# Designing a minibinder against the DamX SPOR domain

The target is the SPOR domain of DamX, a cell division protein from Escherichia coli. The site lies mostly on its beta strands, with adjoining loops and helices, and mixes tryptophans with polar and positively charged side chains.

Target sequence: SAPSSHYTLQLSSSSNYDNLNGWAKKENLKNYVVYETTRNGQPWYVLVSGVYASKEEAKKAVSTLPADVQAKNPWAKP

The starting binder is a helical protein of 87 residues: SESLLDALEELDMIAAEVDDDDDFDFAGLVRGAANQADNPADMRRRARRAMRRIIRVASRLIKKASRKKRRKLRRLKRFARRILRRL

The two are predicted to dock like this:
């Protein structure tokens, strides 16, 4: 990948954009993006939160998220 | 070649498709195994535990599921078993 490695927290994914965006708003997430990708020729959506310089920083940031979000086991991904 | 992490990423998406029907948080189990591990051996142990639980819960849900939901659950279960056999 790129020369620098940045991490984000993947919180959820779905075929339904409104479910992800609605949940993010309900949880009052302050720094999130729902991006579109493709799965089996169909739109697929991924909810991510934040940009972190390292995996350790991303994992630390989990504790700042609402309890319901933490229960989803956010995945620190490059 | 396919790593354990690659397999867990695919299973996360398969699980999310099942979870859209809101019966159980299968994707959360997959993400937990991937994210909470301290080292490769720990990840294998956590993945083993998660796959067994996915298989057990999916087997239970299949008994009461609609035809469409049952197909998704069987796919999830087969993929989890494939991962488990590699561990």
């Amino acid at each position: 990948s790129a020369p620098s490695s940045h991490y984000t927290l993947q919180l959820s994914s779905s075929s339904n954009y409104d479910n992800l965006n609605g949940w993010a708003k309900k949880e009052n997430l302050k720094n999130y993006v729902v991006y579109e990708t493709t799965r089996n020729g169909q739109p697929w959506y991924v909810l991510v939160s934040g940009v972190y310089a390292s995996k350790e920083e991303a994992k630390k940031a989990v504790s700042t998220l609402p309890a319901d979000v933490q229960a989803k086991n956010p995945w620190a991904k490059p | 070649s396919e790593s354990l992490l690659d397999a867990l990423e695919e299973l996360d998406m398969i699980a999310a498709e099942v979870d859209d029907d809101d019966d159980f948080d299968f994707a959360g189990l997959v993400r937990g195994a991937a994210n909470q591990a301290d080292n490769p051996a720990d990840m294998r142990r956590r993945a083993r535990r998660a796959m067994r639980r996915i298989i057990r819960v999916a087997s239970r849900l299949i008994k009461k599921a609609s035809r469409k939901k049952r197909r998704k659950l069987r796919r999830l279960k087969r993929f989890a078993r494939r991962i488990l056999r590699r561990l």

Binder helix 1 lies against target Q10, R39, W44, W75 and K77, while helix 2 meets target K59 and the stretch from K72 to A76. All structures and outcomes here come from computational prediction, untested by experiment. Each variant is built on and compared with the best design so far, called the parent sequence.

## Variant 1: M to F at position 13, Q to N at position 36

Problem: Binder M13, in helix 1, rests on target R39, and Q36, in helix 2, hydrogen-bonds to target N73. What do an aromatic ring and a shorter amide bring?

Solution: A slight predicted gain, and both substitutions carry forward. F13 keeps the contact with target R39 and also reaches S13, W44 and V46. N36 only grazes target N73, but binder R31 gains a hydrogen bond to that residue's backbone. Binder E17 stops packing against R39. The ring probably fills its patch better than methionine, although neither substitution is tested alone.

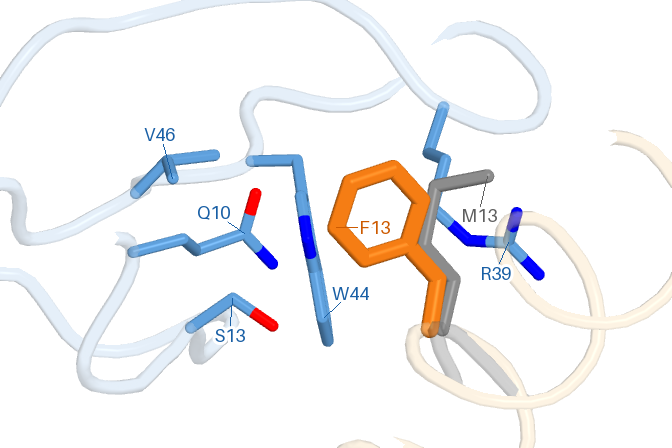
M to F at position 13, with the old side chain gray, the new one orange, and target Q10, S13, R39, W44 and V46 blue. Only one of the repeated predictions is pictured each time, with dashes for its possible hydrogen bonds; the text counts only contacts that most of the models share.

## Variant 2: D to I at position 12, N to W at position 35

Problem: Can hydrophobic side chains replace a polar residue on each contacting helix?

Solution: The predicted loss is large, so the parent sequence stays. In it, binder D12 hydrogen-bonds to target Q10, while N35 bonds to the backbone of target P74 and A76 and lies against W75. The variant cannot be placed reliably on the target. Losing those polar links is a plausible cause, as is the bulk of tryptophan.

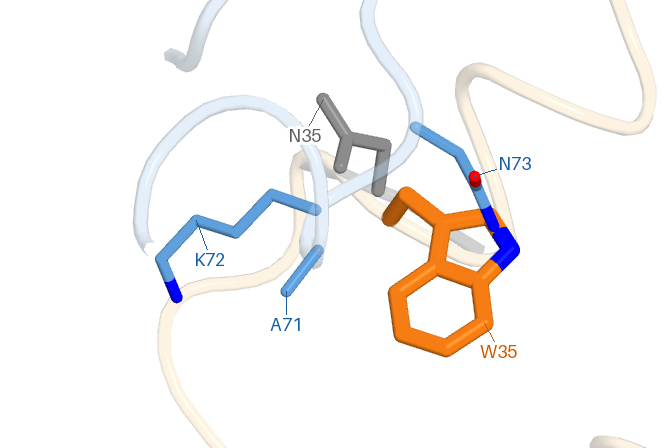
N to W at position 35, with the old binder laid onto the new pose, near target A71, K72 and N73.

## Variant 3: F to P at position 13, N to D at position 36

Problem: What follows when proline enters helix 1 and an acid enters helix 2?

Solution: A large predicted loss follows, and neither is kept. P13 still touches target R39 and W44 but gives up S13 and V46. The salt bridges from binder E9 and E10 to target K77 and R39 disappear. D36 merely brushes target K59, and new links from binder A37 to target K55 and binder D38 to target K59 do not compensate. Proline lacks a backbone amide hydrogen and may distort the helix.

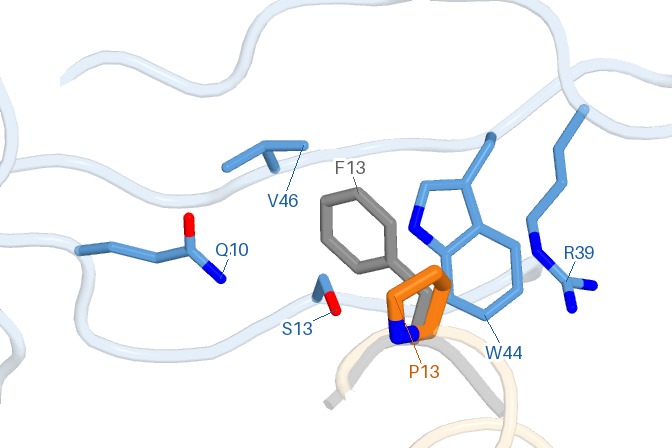
F to P at position 13, with target Q10, S13, R39, W44 and V46.

## Variant 4: E to I at position 9, E to G at position 10

Problem: How does helix 1 fare with isoleucine and glycine in place of neighbouring glutamates?

Solution: The variant takes a large predicted loss and is dropped. In the parent sequence, E9 lies on target W75 and pairs with K77, while E10 pairs with target R39. No dependable pose emerges, but neither new residue can form a salt bridge, and glycine may also loosen the helix.

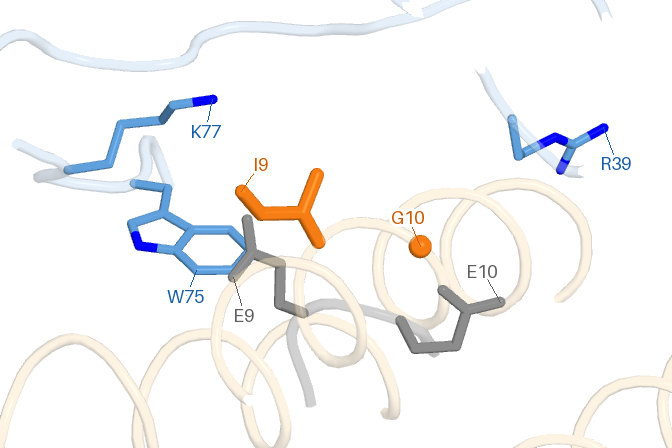
E to I at position 9 and E to G at position 10, with target R39, W75 and K77.

## Variant 5: D to E at position 12

Problem: Does it matter if the acid facing target Q10 grows by one methylene?

Solution: It gives a clear predicted gain, and E12 joins the parent sequence. Both acids hydrogen-bond to Q10, so the contacts alone do not explain the difference. The longer side chain may make that bond with less strain, and glutamate generally suits a helix better than aspartate.

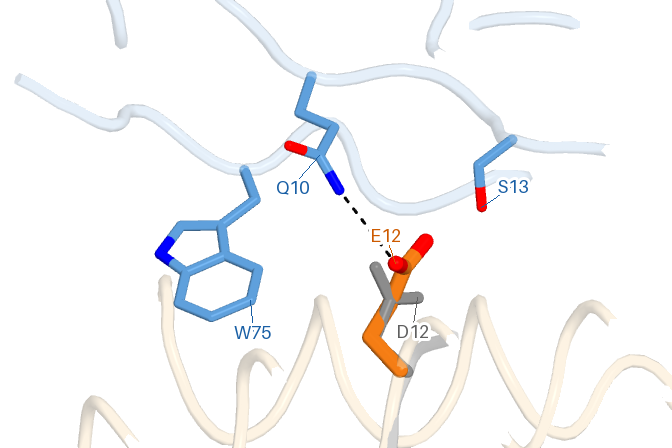
D to E at position 12, with target Q10, S13 and W75.

## Variant 6: L to I at position 5, I to D at position 14

Problem: Binder L5 and I14, both in helix 1, skim target W75 and R39 respectively. What do an isomer and an acid do there?

Solution: The prediction is essentially unchanged, and the parent sequence stands. I5 remains marginal against W75. D14 forms a salt bridge with R39 while binder E10 loses its own, which suggests that the arginine simply trades partners.

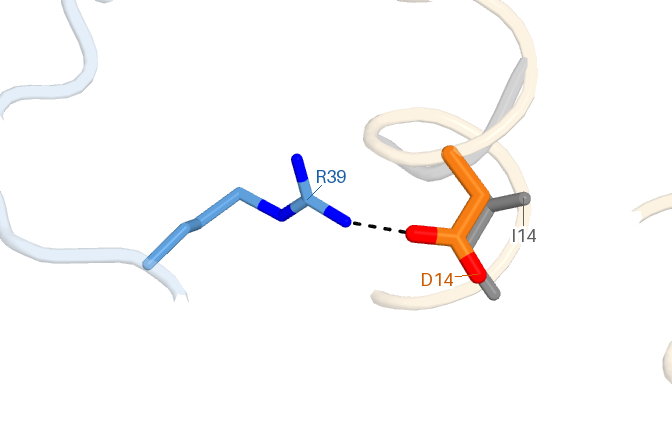
I to D at position 14, with target R39.

## Variant 7: D to E at position 20, L to R at position 61

Problem: Neither binder D20, in helix 1, nor L61, in helix 3, touches the target consistently. What comes of a longer acid and a new positive charge?

Solution: The pair yields a clear predicted gain and is carried forward. E20 hydrogen-bonds to target S14 and S15, including the S15 backbone, and lies against W44. R61 makes no lasting contact. Extra reach toward the serines is the likelier explanation, though a contribution from R61 cannot be excluded.

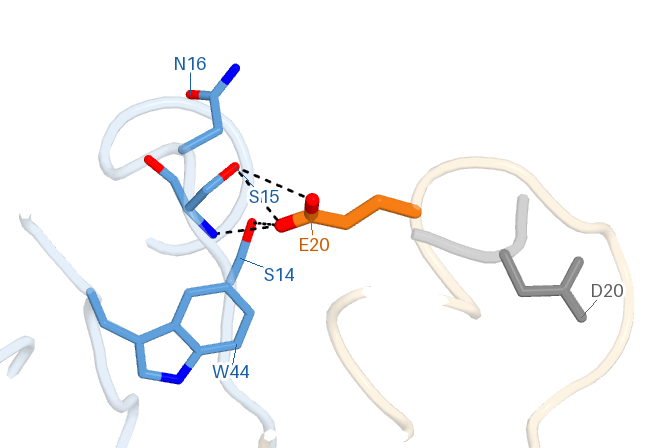
D to E at position 20, with target S14, S15, N16 and W44.

## Variant 8: R to W at position 31, A to W at position 34

Problem: Both helix 2 positions touch target W75. What if they become tryptophans themselves?

Solution: The result is a large predicted loss, and both are discarded. In the parent sequence, R31 also lies along target L11 and N73 and hydrogen-bonds to the backbone of target K72. The variant has no trustworthy placement. Two bulky rings may not fit where a flexible chain and a methyl group sit.

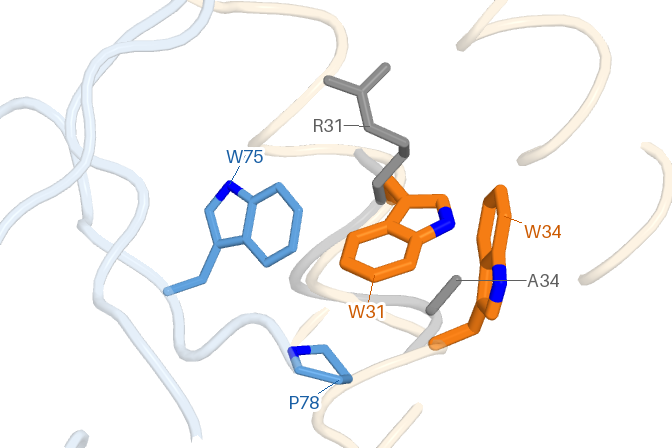
R to W at position 31 and A to W at position 34, with the old binder laid onto the new pose, near target W75 and P78.

## Variant 9: E to D at position 10, L to A at position 87

Problem: What is the effect of shortening an acid in helix 1 and trimming the binder's last residue?

Solution: A clear predicted loss leaves the parent sequence in place. D10 lacks the salt bridge that E10 makes with target R39, and binder F13 also loses its packing on that arginine. Position 87 has no stable target contact in either form. Aspartate seems too short here, although the terminal substitution could also matter.

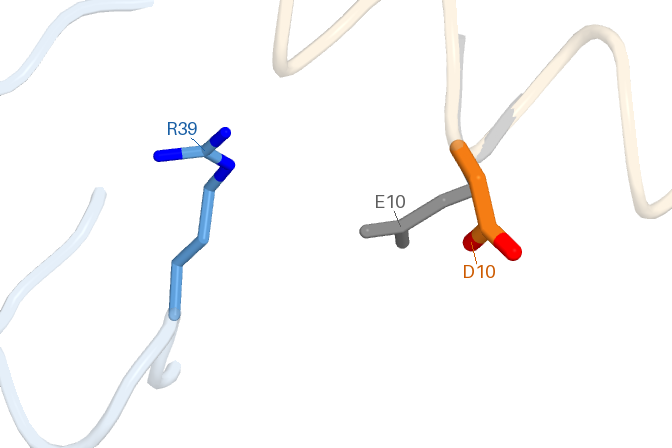
E to D at position 10, with target R39.

## Variant 10: A to I at position 34, N to V at position 35

Problem: Do branched hydrophobic side chains suit the part of helix 2 that faces target W75?

Solution: Together they bring a large predicted loss and are not retained. The pose is too uncertain to read new contacts. Valine cannot reproduce the side-chain hydrogen bonds of N35 to the target backbone, and isoleucine may crowd W75. Both also branch at the beta carbon, which helices tend to disfavor.

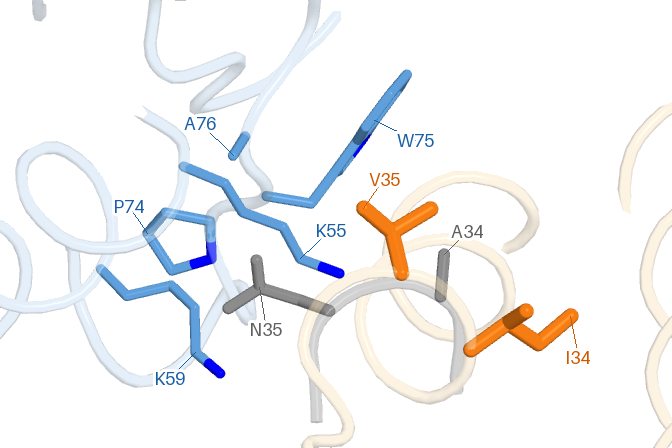
N to V at position 35 and A to I at position 34, with target K55, K59, P74, W75 and A76.

## Variant 11: K to R at position 64, F to M at position 79

Problem: Does the interface respond to these substitutions in helices 3 and 4?

Solution: The prediction holds about level, so neither is adopted. Neither position engages the target steadily, before or after. The backbone hydrogen bond from binder N35 to target K59 drops out at no evident cost.

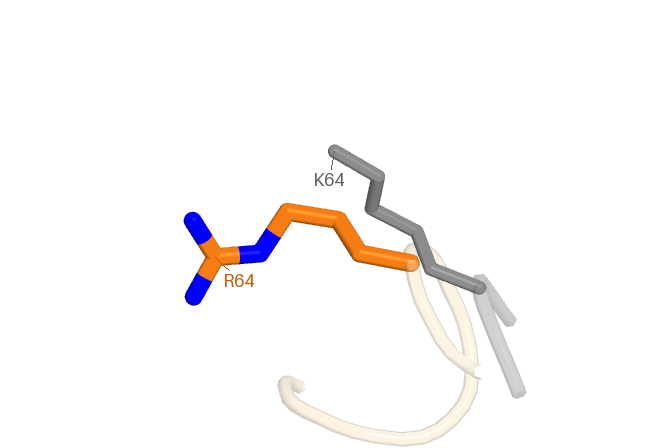
K to R at position 64, with no target residue close enough to draw.

## Variant 12: K to R at position 72

Problem: What does exchanging one positive side chain for another do in binder helix 4?

Solution: It makes no appreciable predicted difference, and lysine stays. Neither side chain holds a target contact. Binder E17 loses its packing on target W44, and the bond from binder N35 to target K59 lapses again, suggesting that these contacts are dispensable.

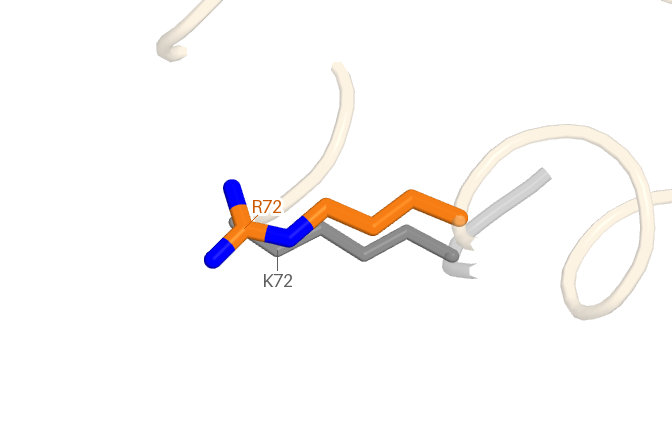
K to R at binder position 72, with no target residue close enough to draw.

## Variant 13: F to S at position 13, N to L at position 35

Problem: What happens when a hydrophobic interface position turns polar and a polar one turns hydrophobic?

Solution: There is a clear predicted loss, and the variant is set aside. Binder S13 touches target R39 and W44 but misses target S13 and V46. L35 lies on target W75 and bonds to it through its own backbone, yet the links to target P74 and A76 are gone. Binder E9, E12 and A34 also lose contacts, while E17, R31 and N36 gain some. Either substitution could be responsible.

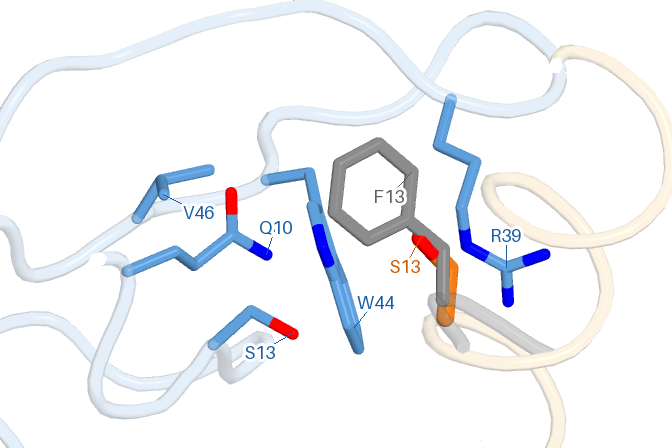
F to S at position 13, with target Q10, S13, R39, W44 and V46.

## Variant 14: K to R at position 69

Problem: Does arginine differ from lysine at this position in helix 4?

Solution: The predicted outcome is much the same, and the parent sequence is retained. Neither residue has a persistent partner on the target. Binder L8 now touches target W75, without noticeable benefit.

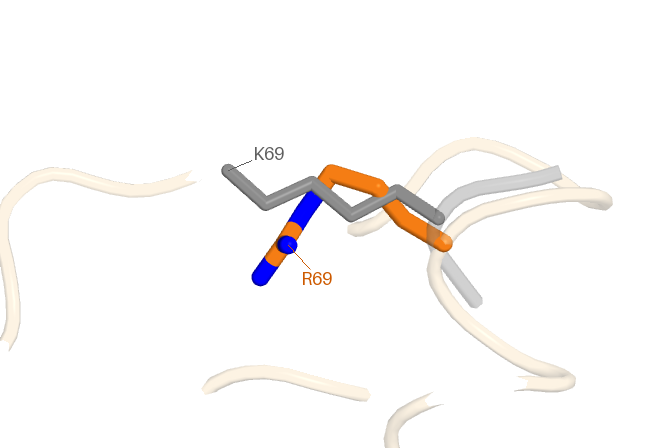
K to R at position 69, with no target residue close enough to draw.

## Variant 15: N to Y at position 35, R to T at position 75

Problem: Binder R75, in helix 4, sits near the like charge of target R39. What results from neutralizing it while placing tyrosine in helix 2?

Solution: The combination shows a clear predicted loss and is not kept. T75 removes the close pairing of positive charges. Y35 packs against target K59, V62 and P74 but lacks the hydrogen bonds of asparagine. Binder R31 gains packing on target K72, and binder E10 loses its bridge to R39. The added packing apparently cannot replace the polar links, and the separate effect of T75 is unknown.

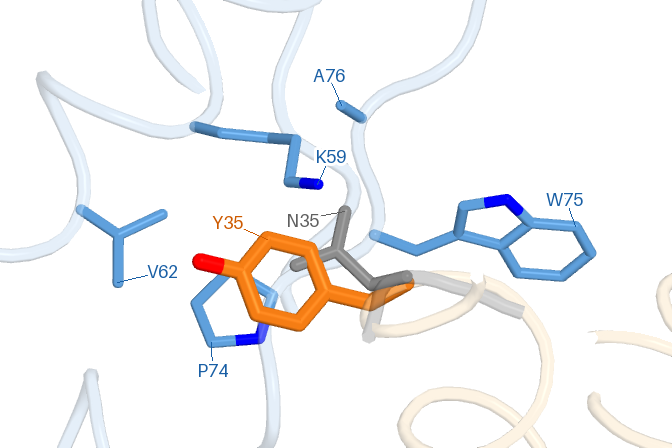
N to Y at position 35, with target K59, V62, P74, W75 and A76.

## Variant 16: E to Y at position 12

Problem: In the current parent sequence, E12 hydrogen-bonds to target Q10 and S13. How does tyrosine compare?

Solution: It causes a large predicted loss, so glutamate remains. Y12 lies against target Q10, S13 and W75 and bonds to the S13 backbone, but the hydrogen bond to Q10 is gone. Binder E9 loses its packing on W75, and F13 leaves target S13 and V46, although binder E20 and R31 add some packing. The ring probably displaces its neighbours as well as removing a useful carboxylate.

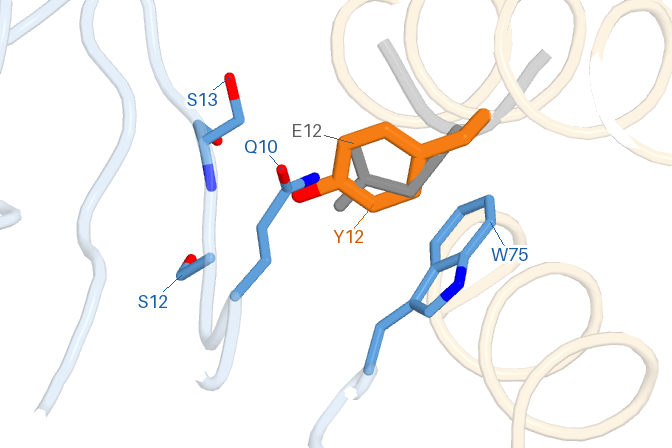
E to Y at position 12, with target Q10, S12, S13 and W75.

## The resulting design

The best design is variant 7, a large predicted gain over the start, with an interface modelled at moderate confidence. It carries D to E at position 12, M to F at position 13, D to E at position 20, Q to N at position 36 and L to R at position 61.

Final sequence: SESLLDALEELEFIAAEVDEDDDFDFAGLVRGAANNADNPADMRRRARRAMRRIIRVASRRIKKASRKKRRKLRRLKRFARRILRRL

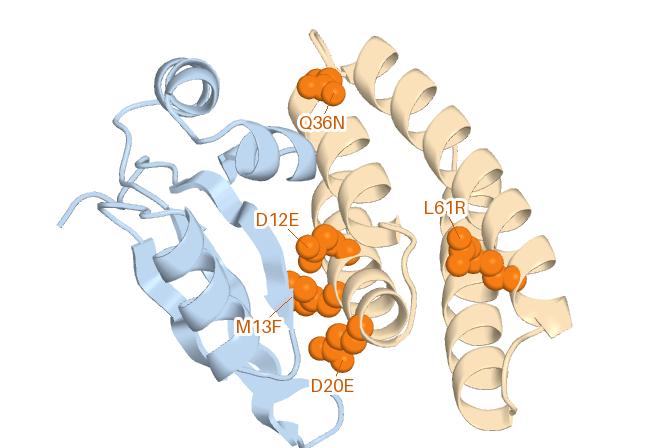
The whole final complex, with the target pale blue, the binder pale orange, and side chains that differ from the start as orange spheres.

## What this target wants from a binder

On helix 1, the predictions favor glutamates around an aromatic residue. Binder E9 pairs with target K77, E10 and E17 with R39, E12 with Q10 and S13, and E20 with S14 and S15. Among them, binder F13 covers target S13, R39, W44 and V46. Length appears to matter alongside charge: designs with glutamate outperform those with aspartate at positions 10, 12 and 20, although only position 12 is tested alone.

On helix 2, they favor keeping a long, flexible R31, a small A34 and the amide of N35 around target W75, with R31 and N35 hydrogen-bonding to the target backbone.

The predictions disfavor tyrosine at position 12. From paired substitutions, they also argue against proline or serine at 13, removing the acids at 9 and 10, bulky replacements at 31 and 34, and hydrophobic or aromatic residues at 35. Swapping lysine for arginine away from the interface offers no predicted gain.